# Nanobody substitutions against a TetR family regulator

The target was a TetR family transcriptional regulator from Mycobacteriales.

Target sequence: MSDPVAREATRRRLTAKQADTVDRLGRCAMDVLSREGFAGLTIRLVAAEAGVGAATAYTYFSSKEHLVAEVFWRRLAGTPVPANDSPDRTARVVAVLRHIALLVADEPELAGAVTTALLGKDPDVEHLRLRIGVEINRRLSEALGADSDPSVVETLELMYAGALVRAGMGYASYQQIADLLEKSARLVLG

Starting nanobody, numbered sequentially rather than by an antibody scheme: QVQLVESGGGLVQAGGSLRLSCAASGFTSDIYIMAWYRQAPGKEREWVAAIAVSNGLTRYADSVKGRFTISRDNAKNTVYLQMNSLKPEDTAVYYCNVFVLVRPNQYADYWGQGTQVTVSA

Predicted starting complex, target first:
């Protein structure tokens, strides 16, 4: 059975019915987050919203940080970067950075919660950080091209992380952050 | 045919060591992360350790940090879990997991059948 990202992102391998339950928990988490903020978000409240027992919800998600990180991961993995055939590597990298920065632009409560959740100590979040990092690295490396310098990729990753932290804390809009990332990428890539 | 074959499980006394292996074969797509999970009787499967193929970056669950080491052999597409200072709490079925890009922008997880590790007091 093919196992798309949506079916394997939790603490266990999922049946089709369990995958539907996980999807519902993720959607309800967004609703709860919109109303209560990250501070008010709890697994129990999300489970109640989804019509699922709290014990059942805990079989999928170890913490609210894990749940939020999973929602972000599914958004990232499920939103492909548009093809960019420009011969200019800087233009390709800028397109990637803008695309990722704007991924949660319409959902400010999620964007702030993701920043907080990804800094958490939950082991399942630590594992998701690795998956998120691999995906971002892949997108940047492909945009740079076959001879990409790992130190350049790392620099772009640091820029991206710092920019998103600023946006998540409300110091700049996501559009302003996307513009800053473009300027910064041009400085790094020349 | 995609296959993940775990080996190296067994019975060991507390304080002992085991080395698990997982050979991945038949993959036509790039493997990005290789990982170990475990499931103890009556508990949910939990992540233990992972290694990113591209740069060798490793991550560990807090419960195993300093005792377990994940490593890989790129030439054989094999991941290892060296388990030292084993505790009865480490008793579980250990599963190999690979995280693969199966289509542009689409990842999938593949799982092995598991190998039993039993740590006696």
């Amino acid at each position: 059975m093919s196992d798309p990202v949506a079916r394997e992102a939790t603490r266990r391998r999922l049946t089709a019915k369990q995958a539907d339950t996980v999807d519902r928990l993720g959607r309800c988490a967004m609703d709860v987050l919109s109303r209560e903020g990250f501070a008010g978000l709890t697994i129990r409240l999300v489970a109640a919203e989804a019509g699922v027992g709290a014990a059942t919800a805990y079989t999928y998600f170890s913490s609210k940080e894990h749940l939020v990180a999973e929602v972000f991961w599914r958004r990232l993995a499920g939103t492909p970067v548009p093809a960019n055939d420009s011969p200019d590597r800087t233009a390709r990298v800028v397109a990637v950075l803008r695309h990722i920065a704007l991924l949660v632009a319409d959902e400010p409560e999620l964007a702030g919660a993701v920043t907080t959740a990804l800094l958490g100590k939950d082991p399942d979040v630590e594992h998701l950080r690795l998956r998120i990092g691999v995906e971002i690295n892949r997108r940047l490396s492909e945009a740079l091209g076959a001879d990409s310098d790992p130190s350049v990729v790392e620099t772009l990753e640091l820029m991206y992380a710092g920019a998103l932290v600023r946006a998540g804390m409300g110091y700049a809009s996501y559009q302003q952050i996307a513009d800053l990332l473009e300027k910064s990428a041009r400085l790094v890539l020349g | 045919q995609v296959q993940l074959v775990e080996s190296g499980g067994g019975l060991v006394q507390a304080g002992g060591s085991l080395r698990l292996s997982c050979a991945a074969s038949g993959f036509t797509s790039d493997i990005y992360i290789m990982a170990w999970y475990r499931q103890a009787p009556g508990k949910e499967r939990e992540w233990v350790a992972a290694i990113a193929v591209s740069n060798g970056l490793t991550r560990y669950a807090d419960s195993v940090k300093g005792r377990f080491t994940i490593s890989r052999d790129n030439a054989k597409n094999t991941v290892y879990l060296q388990m030292n200072s084993l505790k009865p709490e480490d008793t579980a079925v250990y599963y190999c997991n690979v995280f693969v890009l199966v289509r542009p922008n689409q990842y999938a997880d593949y799982w092995g059948q598991g190998t039993q590790v039993t740590v006696s007091a």

All structures and binding effects described here were computed, not measured.

## Trial 1

With Y32R in CDR1 and N97P in CDR3, the nanobody was predicted to bind far worse, and the starting design remained the parent. Y32 had rested against target V134 and R138, while N97 only grazed target R131. The variant had no reliable pose. Arginine may have been repelled by R138, or proline may have distorted the base of CDR3.

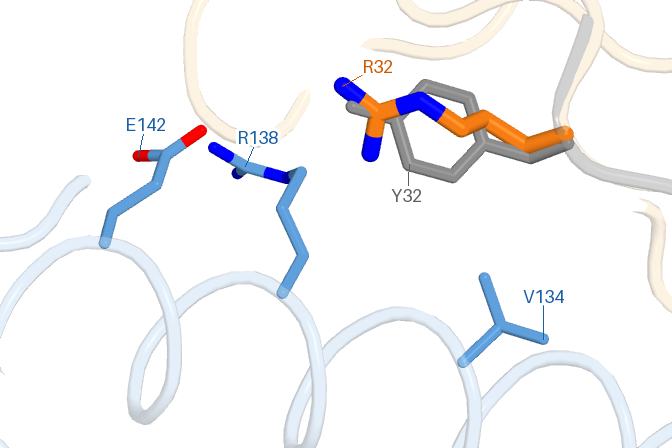
Y32R overlaid on the parent's pose near V134, R138 and E142, with the old side chain gray, the new one orange and target residues blue. Only one of the repeated predictions is pictured each time, with dashes for its possible hydrogen bonds; only those that persist from model to model count as bonds in the text.

## Trial 2

I51P in CDR2 and Y107A in CDR3 made the modelled interface deteriorate sharply. I51 had no stable target contact, but Y107 had lain against target W73 and hydrogen-bonded to E135, neither of which alanine's small side chain could readily do. No dependable pose emerged, and proline may also have disturbed the fold.

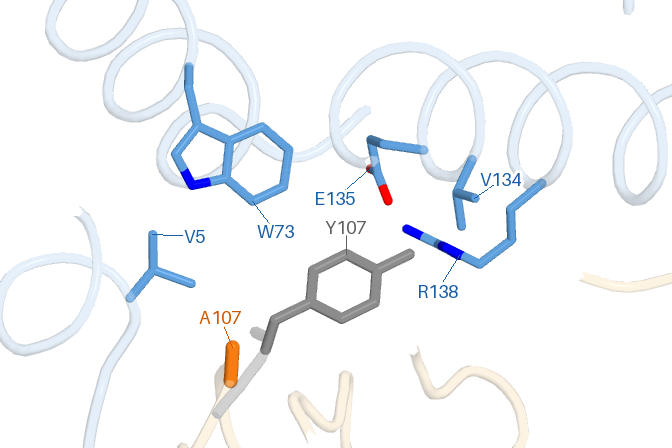
Y107A overlaid on the parent's pose, with target W73 and E135.

## Trial 3

Y32Q in CDR1 was predicted to bind better and became the parent. Glutamine kept tyrosine's contact with target V134 but lost the one with R138. A slimmer, neutral side chain may have fitted more easily, though the contacts alone did not explain the gain.

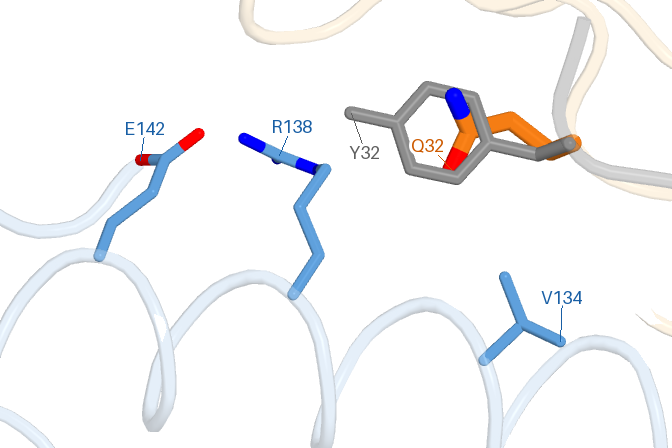
Y32Q beside target V134 and R138.

## Trial 4

The modelled interface deteriorated with A108Y in CDR3. Alanine had made no lasting contact, whereas tyrosine reached V5 in the target's N-terminal loop. The added contact did not explain the loss, although a rigid ring may have been awkward to accommodate.

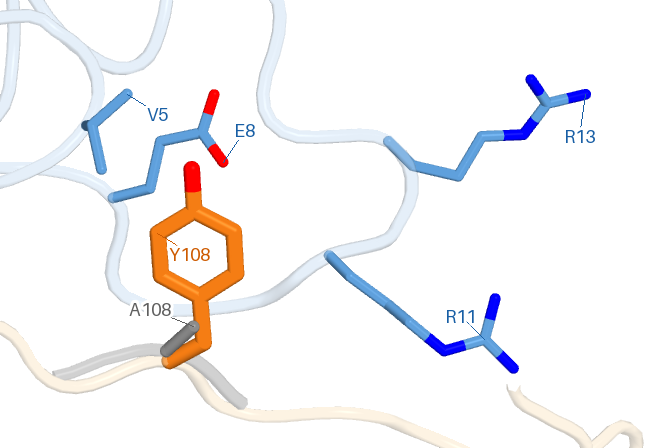
A108Y near target V5, E8, R11 and R13.

## Trial 5

D109Y, in CDR3, was predicted to bind worse. Aspartate had formed a salt bridge with target R131. Tyrosine hydrogen-bonded to that arginine and touched target E8, while binder E44 gained a salt bridge to target R12 and binder Y107 met target V5. These additions apparently could not replace the charge pair at R131.

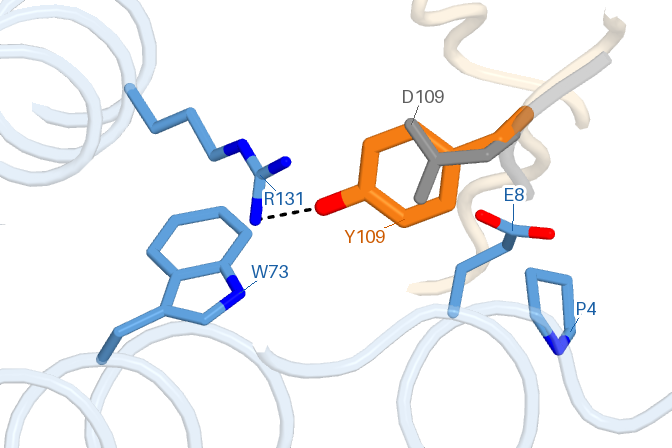
D109Y with target E8 and R131.

## Trial 6

Y110F in CDR3 left the modelled interface about the same, so the parent was retained. Neither ring touched the target consistently, suggesting that the hydroxyl mattered little. The pose did shift, and binder R59 lost contact with target L130.

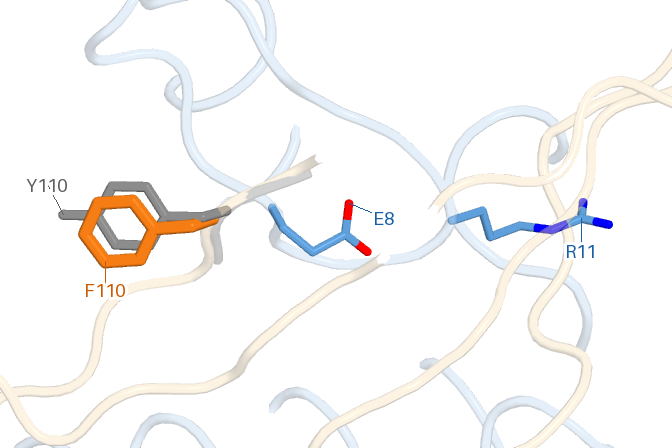
Y110F near target E8 and R11.

## Trial 7

Combining I33R in CDR1 with R59N in CDR2 gave a variant predicted to bind much worse. I33 had nestled against target L130, R131 and V134, and R59 had touched L130 and formed a salt bridge with E126. No pose could be assigned with confidence. Either placing a positive charge on a largely hydrophobic patch beside R131 or removing the partner of E126 could have been responsible.

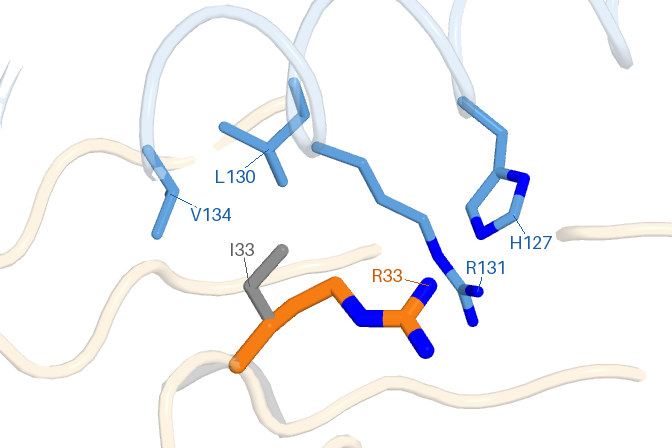
I33R overlaid on the parent's pose, with target L130, R131 and V134.

## Trial 8

Under A50M in CDR2 and N97L in CDR3, the modelled interface deteriorated. Alanine had just brushed target L130; methionine pressed against both L130 and H127, while binder R59 lost its L130 contact. Leucine, like asparagine, scarcely reached target R131. Methionine may have crowded its neighbour, but the two substitutions were not tested separately.

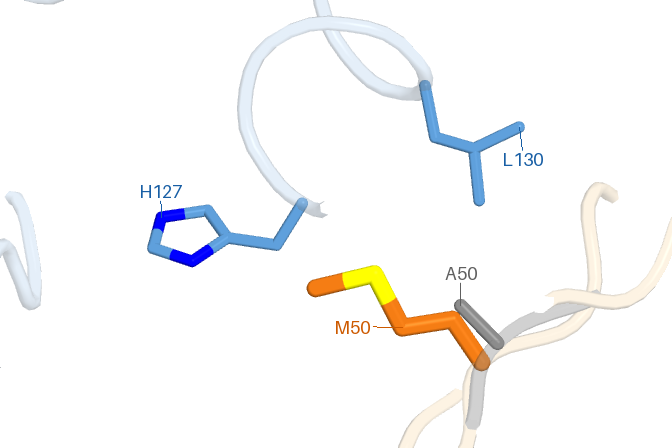
A50M beside target H127 and L130.

## Trial 9

The CDR3 pair F99D and A108D was predicted to bind worse. F99 had sat against target W73 and R131. In a different pose, D99 formed a salt bridge with R131 and a hydrogen bond with H127, and D108 paired with target R13, where alanine had made no stable contact. The new charge pairs may not have repaid the loss of hydrophobic contact with W73.

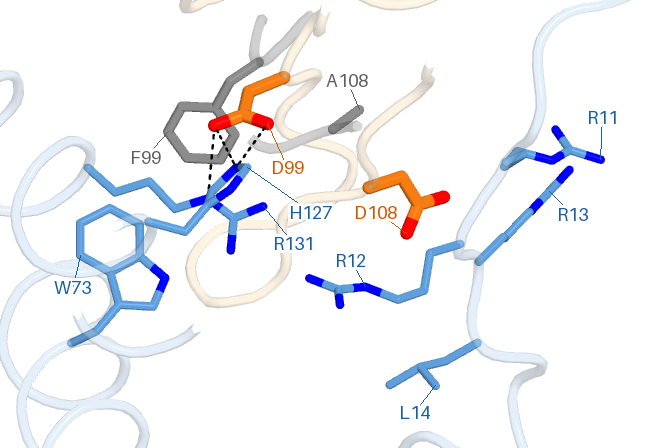
F99D and A108D with target R13, W73, H127 and R131.

## Trial 10

Y107K alone, in CDR3, caused a large deterioration of the modelled interface. Tyrosine's contacts with target W73 and E135 gave way to an unreliable pose. Lysine could in principle pair with E135, so the result suggested that the ring's shape mattered more than an opposite charge.

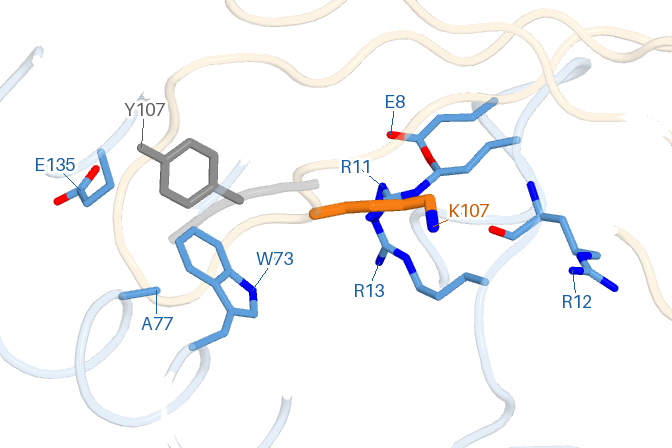
Y107K overlaid on the parent's pose, with target W73, A77 and E135.

## Trial 11

With F99Y in CDR3, the design was predicted to bind far worse. Phenylalanine had fitted against target W73 and R131, but the tyrosine variant found no convincing pose. The only addition was a hydroxyl, which may have lacked room or a hydrogen-bond partner.

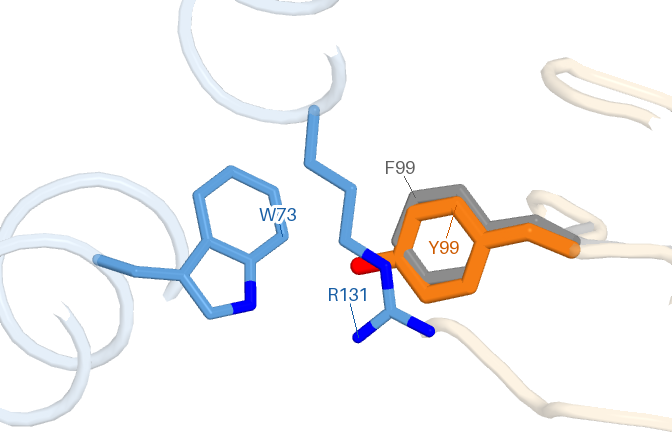
F99Y beside target W73 and R131.

## Trial 12

F99W and A108L, both in CDR3, improved the modelled interface and were carried forward. Tryptophan preserved the contacts with target W73 and R131 and extended to V134. Leucine reached target R11, which alanine had not. Both added nonpolar surface, and either could have produced the gain.

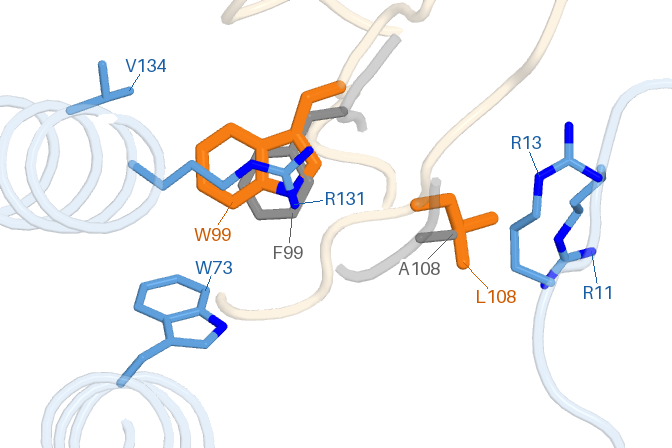
F99W and A108L with target R11, W73, R131 and V134.

## Trial 13

W99Y in CDR3 of the new parent was predicted to bind much worse. Tryptophan had touched target W73, R131 and V134, whereas tyrosine again yielded no trustworthy pose. Since the larger tryptophan had been accommodated, the hydroxyl seemed a likelier cause than overall bulk.

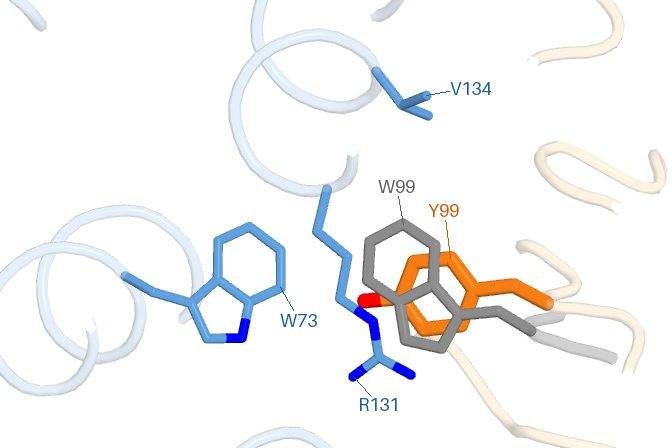
W99Y near target W73, R131 and V134.

## Trial 14

The modelled interface improved with I33V in CDR1 and W99L in CDR3, and this variant became the parent. Valine kept isoleucine's contact with target V134 but gave up L130 and R131. Leucine held W73 and R131 while releasing V134.

The pose shifted: binder N97 gained a hydrogen bond to target R131, and framework residues E44 and R45 met target T59 and R12, respectively. The smaller hydrophobic pair may have let the nanobody settle more favorably, though neither substitution could be credited alone.

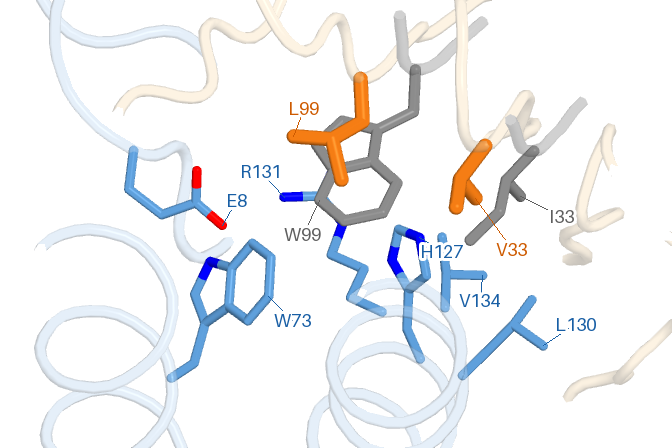
I33V and W99L with target W73, L130, R131 and V134.

## Trial 15

N105V and Y110N, both in CDR3, were predicted to bind far worse. N105 had touched target G78 and P80, but valine kept only P80. Y110's faint contact with target P4 disappeared with asparagine. Binder D109 gained contact with target E8, while binder R45 lost target R12 and the backbone of binder P104 lost its hydrogen bond to target R138. Either substitution may have unsettled CDR3.

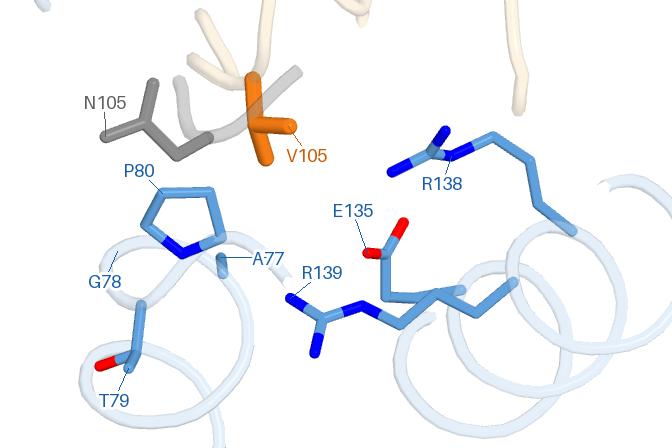
N105V near target G78, P80 and R138.

## The best design and what the target favored

The design from trial 14 was the best overall. It carried Y32Q, I33V, F99L and A108L and was predicted to bind far better than the start, with a confidently modelled interface.

Final sequence: QVQLVESGGGLVQAGGSLRLSCAASGFTSDIQVMAWYRQAPGKEREWVAAIAVSNGLTRYADSVKGRFTISRDNAKNTVYLQMNSLKPEDTAVYYCNVLVLVRPNQYLDYWGQGTQVTVSA

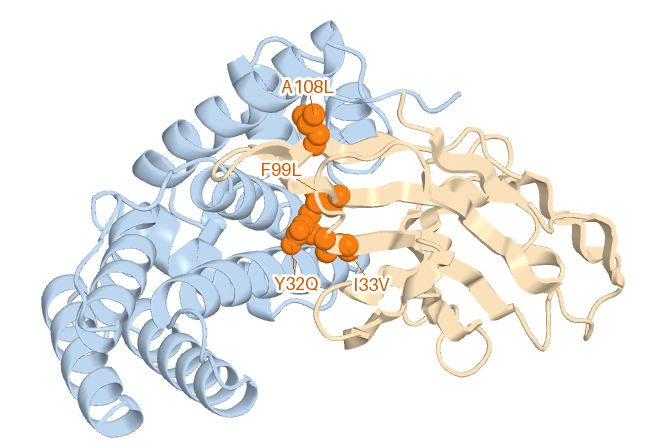
The final complex, with the target pale blue, the binder pale orange and side chains that differ from the start as orange spheres.

The predictions favored a CDR3 anchored on the target's helices by three side chains: a hydrophobic residue at 99 against W73 and R131, tyrosine at 107 against W73, A77 and E135, and aspartate at 109 paired with R131. Leucine served at 99 in the best design, and phenylalanine and tryptophan were also accommodated.

Around this core, the favored design placed a small hydrophobic residue at 33 against target V134, neutral glutamine at 32, and leucine at 108 by the target's N-terminal loop. It kept binder R59 paired with target E126, N97 hydrogen-bonded to target R131, and N105 against target G78 and P80. Framework Y37 and W47 covered target H127, and W111 met target A9, R12 and R13, though none of these three binder residues was varied.

The clearest substitutions to avoid, by these predictions, were tyrosine at 99, 108 or 109 and lysine at 107. Prolines at 51 and 97, arginines at 32 and 33, and aspartate at 99 were also suspect, but were tried only in pairs. Additional contacts alone did not ensure better predicted binding, particularly when they came at the cost of an anchor.